Designing a minibinder against a head decoration protein

The binder covered a surface where an exposed loop, neighbouring strands and the end of a helix came together, mixing nonpolar side chains with polar groups. The target was a head decoration protein from Pseudomonadota.

Target sequence: MAYRTFVEPVRAGAFLRSQGPGDISRDNAVLASGAGACPTGTVLGRVMATGKYVPLDPAAATGAEVASAILFRDVDATSSDVPCGVVARLAEVKADLLVWPAGISPEDKAAAIGQLAVNFIILR

The starting design, a 73-residue minibinder, faced it with two helices and two strands.

Starting sequence: SSHDDDADRIERFLEILIEALEEALEEMPPDEPMVIEVEYRGGNYMRLEIPNKEMLRAMLDRAREMLREARAQ

Here is the predicted structure of the unmutated complex.
């Protein structure tokens, strides 16, 4: 017997508890082609050579290994670069609504949390 | 527009944040964590748990970079 469960989608920015004044906390950015379908709350690294974001990849050497922003809304960048909004600084976020790379080690996750904290992105 | 008012508010907030971080650097014990709270939206506080001076220096450097960028716009 097969069962399917329907779960209400997470709203854009549901992870966000608070942010700084004006637009200081958010950047207009690009999610790089090949990133796939990324839900709101995806932890991102920034590829230094292009300035584009991809899902955090602790094994990379491109800048993608450094947690630097959080994706604001669902974006599908499977086949093309896609404009997106990111939370890049000065925000308090719900830790359990963030989306991490599958299989991330506790050590890599702790490092990423520290990297976000240096940009004043505080998990609570 | 809220953008014009927001530019002044952003710079003022970053100046306050930097001053708070600079004061914390002078007062922080060498090997003990420190907590500071910084008001950033009338009545809302960002609670910063700073584990050591190395992290505090990194945060301060980042906040100074943010202010330079805000002033360049």
């Amino acid at each position: 017997m097969a069962y399917r469960t329907f779960v209400e989608p997470v709203r854009a920015g549901a992870f966000l508890r608070s942010q700084g004044p004006g637009d200081i906390s958010r950047d207009n950015a690009v999610l790089a082609s090949g990133a796939g379908a990324c839900p709101t709350g995806t932890v991102l690294g920034r590829v230094m050579a292009t300035g584009k974001y991809v899902p955090l990849d602790p094994a990379a050497a491109t800048g993608a290994e450094v947690a630097s922003a959080i994706l604001f809304r669902d974006v599908d960048a499977t086949s093309s670069d896609v404009p997106c909004g990111v939370v890049a600084r000065l925000a308090e976020v719900k830790a359990d609504l963030l989306v991490w790379p599958a299989g991330i080690s506790p050590e890599d996750k702790a490092a990423a949390i520290g990297q976000l904290a240096v940009n004043f992105i505080i998990l609570r | 527009s809220s953008h014009d008012d927001d530019a002044d508010r952003i710079e003022r907030f970053l100046e306050i944040l930097i001053e708070a971080l600079e004061e914390a650097l002078e007062e922080m014990p060498p090997d003990e964590p420190m907590v500071i709270e910084v008001e950033y939206r009338g009545g809302n506080y960002m609670r910063l748990e700073i584990p050591n001076k190395e992290m505090l220096r990194a945060m301060l450097d980042r906040a100074r970079e943010m202010l330079r960028e805000a002033r360049a716009q």

All structures and binding effects here, however plausible, were computed rather than measured. Each candidate was built on and compared with the template, the best design up to that point. Target residues are identified as such, and all others belong to the binder.

1. Proline in place of Leu14, isoleucine in place of Leu21, lysine in place of Tyr40 and leucine in place of Arg41 greatly reduced predicted binding. Leu21 had touched target Phe120, and Tyr40 had hydrogen-bonded to target Ser18. No reliable pose emerged, perhaps because proline disrupted the first helix.

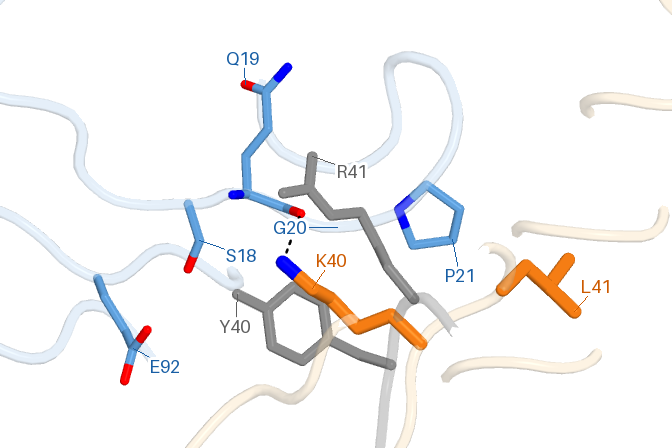
Lys40 and Leu41 near target Ser18 and Gln19, with old side chains gray, new ones orange and target residues blue. In every panel, a dashed line is a polar contact in that particular model; the text counts only contacts that most of the models share.

2. Methionine in place of His3, alanine in place of Tyr40, glutamine in place of Met59 and leucine in place of Ala63 were predicted to be about neutral, and were not kept. Ala40 lost the tyrosine's contacts, while Gln59 hydrogen-bonded to the backbone of target Ala117, possibly compensating.

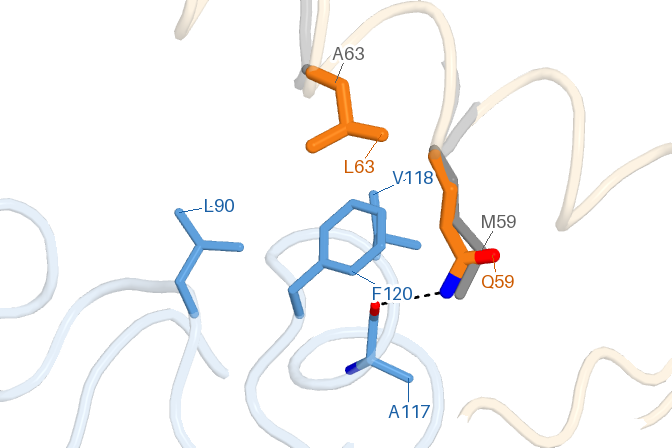
Gln59 and Leu63 near target Ala117 and Phe120.

3. With glutamine in place of Arg41 and arginine in place of Met66, the predicted effect was strongly negative. Met66, in the second helix, had rested against target Arg89, Leu90 and Phe120. The candidate could not be placed confidently; a positive charge probably suited that oily, arginine-flanked patch poorly.

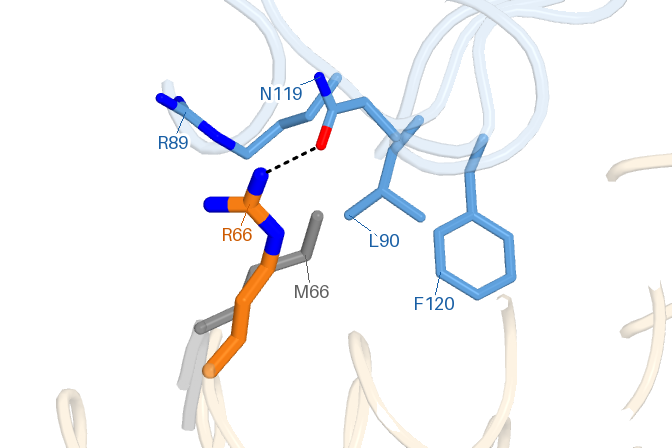
Arg66 near target Arg89, Leu90 and Phe120.

4. Arginine in place of His3, tyrosine in place of Asn44 and isoleucine in place of Met66 improved predicted binding, giving a new template. On the second strand, Tyr44 lay against target Gln19 and Gly20, where asparagine had made no lasting contact. Ile66 reached target Ile24 while retaining target Arg89 and Phe120. Either gain in packing may have helped.

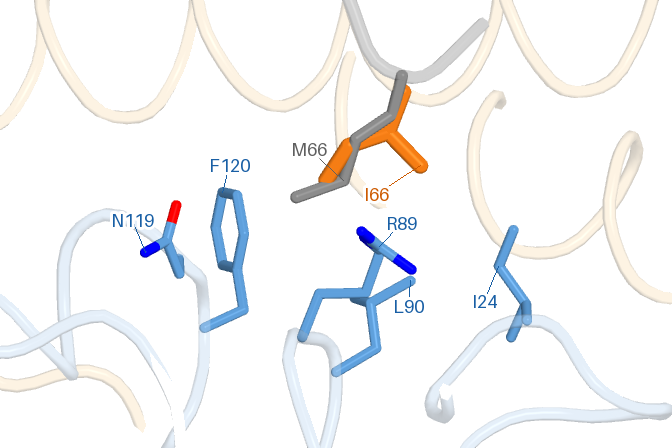
Ile66 near target Ile24, Arg89 and Phe120.

5. Tyrosine in place of Asp6, methionine in place of Ile10, tryptophan in place of Leu14 and tyrosine in place of Arg47 were heavily disfavored by the calculation. Trp14 reached beyond target Leu90 to target Ile24, Arg89 and Phe120, but Met46 lost target Phe120 and Ile66 lost target Ile24. The large ring may have displaced its neighbours.

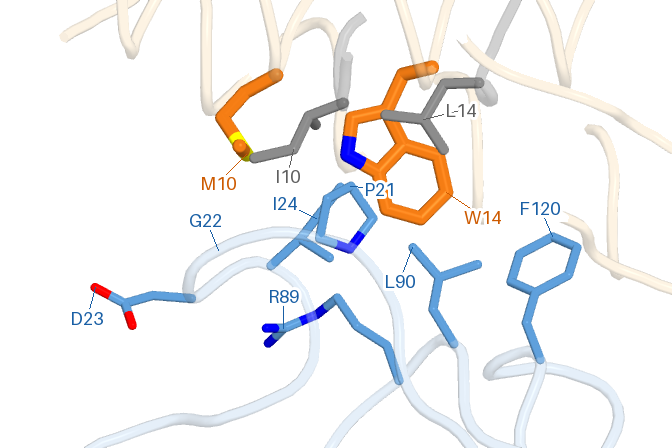
Trp14 and Met10 near target Ile24, Leu90 and Phe120.

6. Glutamine in place of Ile10 and tyrosine in place of Phe13 left predicted binding essentially unchanged, so the template stood. In the first helix, Gln10 added hydrogen bonds to target Asp23 and the backbone of target Pro21. Tyr13 settled against target Gly20, Pro21 and Leu90. New hydrogen bonds may only repay the cost of shedding water.

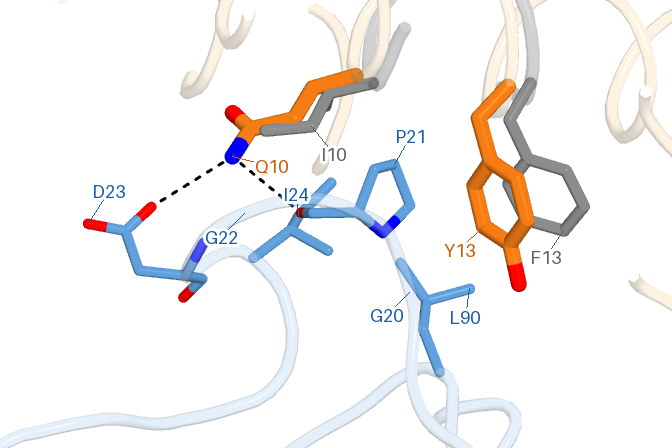
Gln10 and Tyr13 near target Pro21, Asp23 and Leu90.

7. Histidine in place of Asp6, tyrosine in place of Ile10 and leucine in place of Ala63 were predicted to diminish binding sharply. Ile10 had fitted against target Pro21 and Ile24, where tyrosine was perhaps too bulky, though there was no dependable pose to inspect.

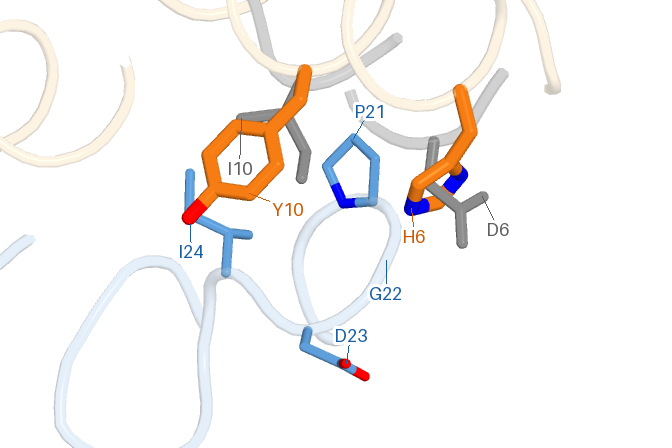
Tyr10 and His6 near target Pro21, Gly22 and Ile24.

8. Tryptophan in place of Ala58 and glutamine in place of Arg62 were predicted to be highly deleterious. Gln62 preserved the hydrogen bond to target Asn119, and Trp58 still met target Val118, but Met59 lost target Ala117. Tryptophan may have crowded the meeting of the binder and target helices.

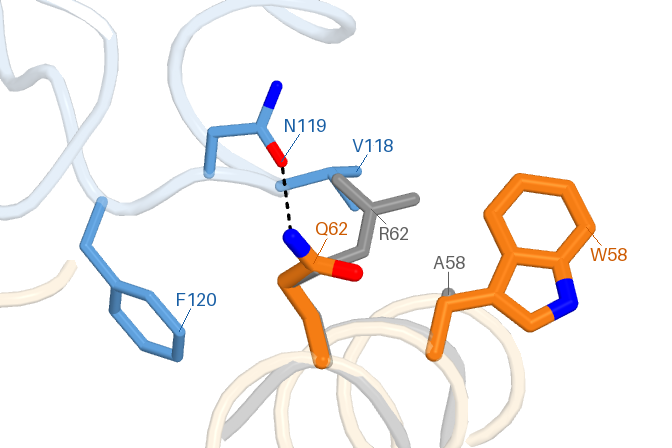
Gln62 and Trp58 near target Val118 and Asn119.

9. For histidine in place of Ile10, serine in place of Tyr44 and arginine in place of Ile66, predicted binding was greatly reduced. All three old side chains had packed against the target loop, and the new pose was uncertain. Arginine at 66 again came under suspicion, although it was never tried alone.

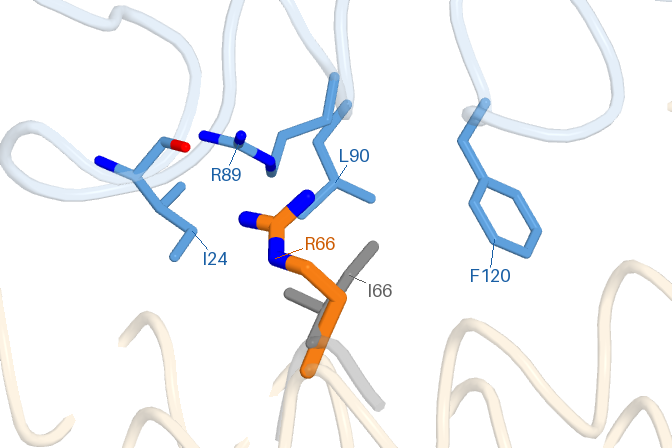
Arg66, overlaid on the template's pose, near target Ile24 and Arg89.

10. Tyrosine in place of Phe13, glutamate in place of Pro29, proline in place of Glu54 and phenylalanine in place of Met55 were predicted to boost binding, and all entered the template. Phe55 covered target Ala117 as well as target Gly114 and Val118, and Tyr13 packed as before, although Tyr44 lost its loop contacts. Positions 29 and 54 lay outside the interface. Since Tyr13 had appeared in a neutral candidate, the flat ring on the target helix was a plausible contributor.

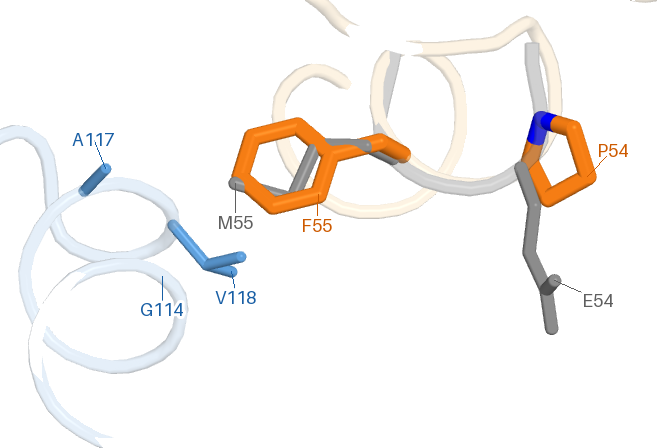
Phe55 and Pro54 with target Gly114, Ala117 and Val118.

11. Glutamine in place of Ile10, isoleucine in place of Glu11 and alanine in place of Pro33 had a negative predicted effect. Gln10 formed its hydrogen bonds again, and the other two positions stayed clear of the target, so the contacts did not explain the decline.

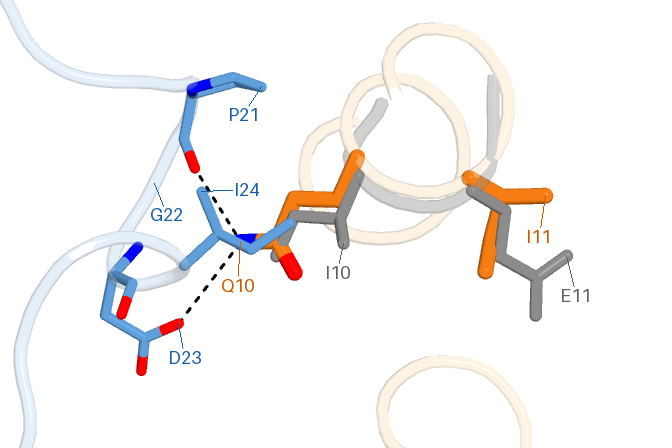
Gln10 and Ile11 with target Pro21 and Asp23.

12. The candidate with alanine in place of Asp8, glutamine in place of Ile10, alanine in place of Pro33 and leucine in place of Ile66 was strongly disfavored by the calculation. Leu66 gained target Leu90 but gave up target Ile24 and Phe120, suggesting that side-chain shape mattered. Removing Pro33 may also have loosened a binder loop.

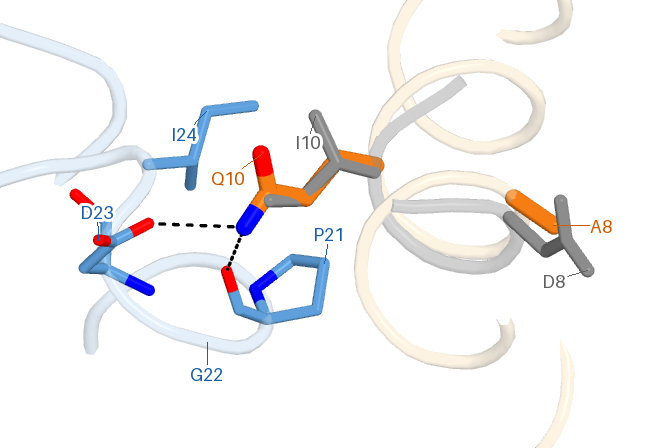
Gln10 and Ala8 with target Pro21 and Asp23.

13. Serine in place of Arg62 and valine in place of Ile66 reduced predicted binding. Ser62 still hydrogen-bonded to target Asn119 and added a bond to the backbone of target Val118. Neither shortened side chain reached target Phe120, however, which may have left its ring less covered.

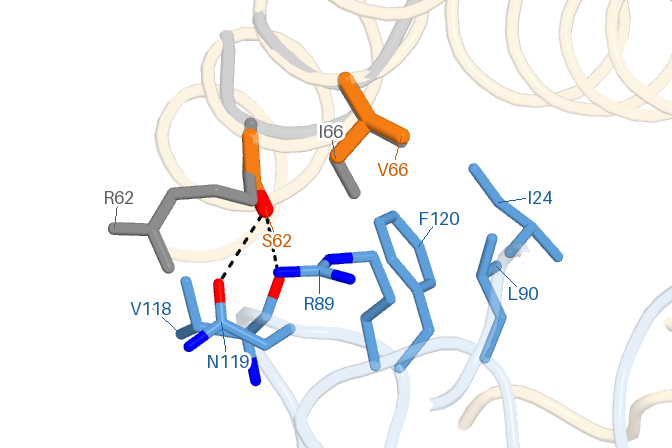
Ser62 and Val66 near target Ile24, Asn119 and Phe120.

14. With glutamate in place of Arg9, glycine in place of Asp31 and serine in place of Tyr45, predicted binding was about unchanged, and the template was retained. Glu9 touched target Pro21 as arginine had, so charge seemed to matter little there. The other positions made little or no contact.

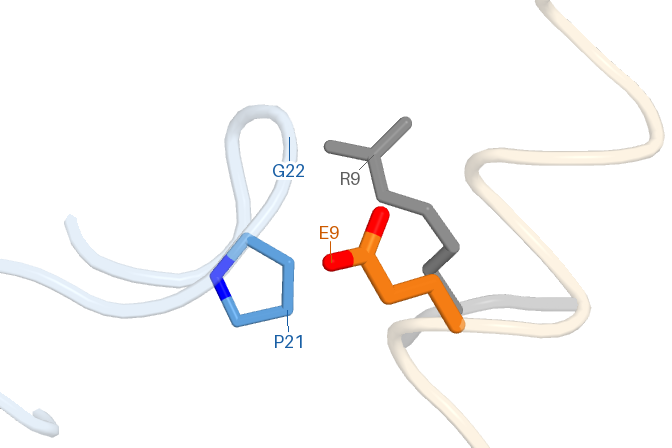
Glu9 near target Pro21 and Gly22.

15. Glycine in place of Arg9, glutamine in place of Ile10 and valine in place of Ala70 were predicted to be beneficial and were carried forward. Gly9 only grazed target Pro21, while Gln10 made its familiar hydrogen bonds. Val70 packed against target Ile24, which alanine had scarcely reached, and Leu14 joined it. Earlier Gln10 candidates had not improved, so the added nonpolar cover from valine may have contributed.

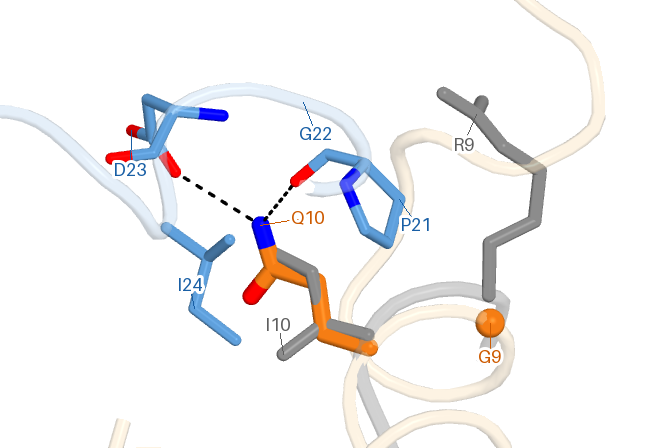
Gln10 and Gly9 near target Pro21, Asp23 and Ile24.

16. Arginine in place of Tyr45 and glutamine in place of Arg62 were predicted to be roughly neutral and were not adopted. Position 45 still only brushed target Glu92, and Gln62 maintained contact with target Asn119 and Phe120. This tolerance pointed to tryptophan as the likelier problem in candidate 8.

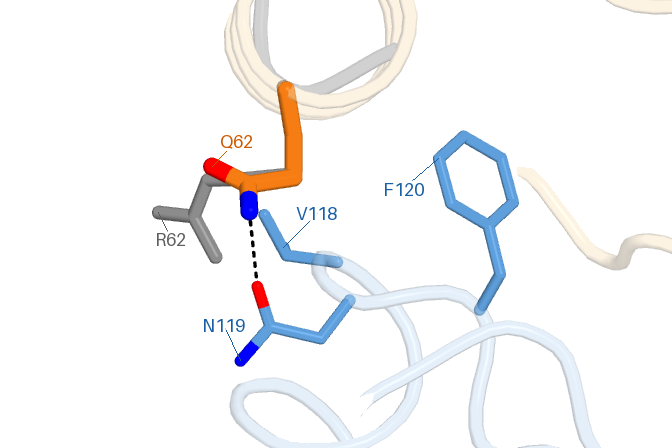
Gln62 near target Val118, Asn119 and Phe120.

17. For glutamate in place of Asp4, methionine in place of Asp6, isoleucine in place of Met28 and glycine in place of Asn52, the predicted effect was strongly negative. Only Asp4 had even skimmed the target, at its Pro21, and no replacement made steady contact. The interface offered no clear explanation.

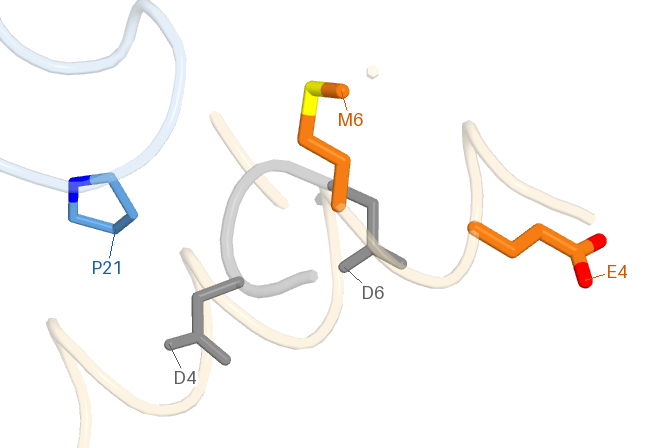
Met6 and Glu4 with target Pro21.

18. Alanine in place of Asp8 and arginine in place of Met34 were favored by the calculation and joined the template. Neither position contacted the target steadily before or after. Met46 gained packing against target Ile122, so the effect was possibly indirect.

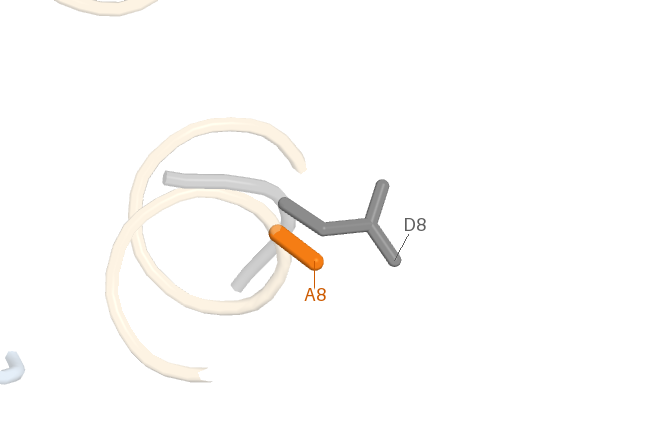
Ala8, with no target residue close enough to draw.

19. Isoleucine in place of Leu14, phenylalanine in place of Tyr44 and valine in place of Ala58 were predicted to diminish binding. Phe44 left target Pro21 and spread onto target Ser18, Gln19, Leu90 and Ala91, while Ile14 added target Leu90. Broader contact was not enough; Val58, like tryptophan earlier, may have crowded target Val118.

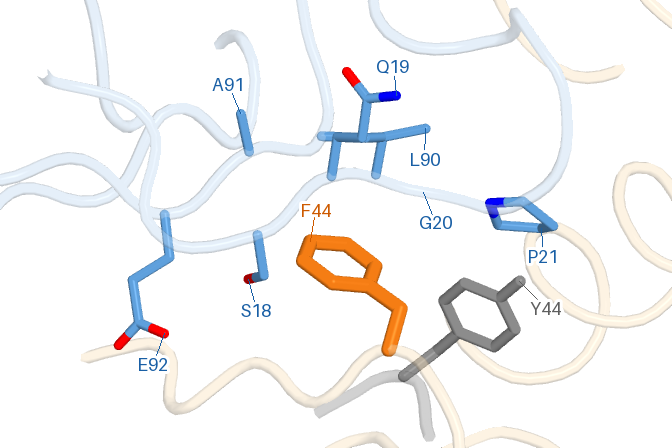
Phe44 near target Ser18, Gln19, Leu90 and Ala91.

Candidate 18 was the best design overall, with predicted binding far better than at the start. It accumulated the replacements from candidates 4, 10, 15 and 18, and its interface was modelled with confidence.

Final sequence: SSRDDDAAGQERYLEILIEALEEALEEMEPDEPRVIEVEYRGGYYMRLEIPNKPFLRAMLDRAREILREVRAQ

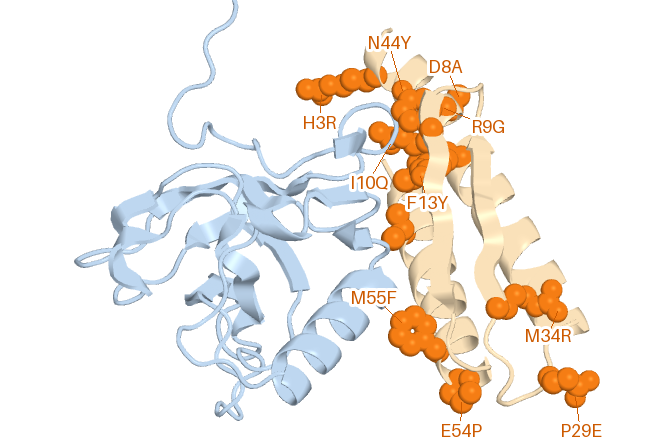
The final complex, with the target pale blue, the binder pale orange and side chains that differ from the start as orange spheres.

Against this target, the predictions favored a nonpolar centre, with Leu17, Leu21, Met46, Leu48, Met59 and Ala63 surrounding target Phe120. Aliphatic Leu14, Ile66 and Val70 covered target Ile24. Along the target loop, the favored design laid tyrosines at 13 and 44 and a hydrogen-bonding glutamine at 10. Against the target helix it had an aromatic ring at 55, a small residue at 58 and a long polar side chain at 62, where arginine or glutamine could reach target Asn119 and Phe120.

Replacements always came in groups, so individual preferences remained inferences. Within that limit, the predictions favored keeping isoleucine at 66, especially over arginine, retaining Pro33, and avoiding proline or tryptophan at 14, aromatic rings at 10 and added bulk at 58.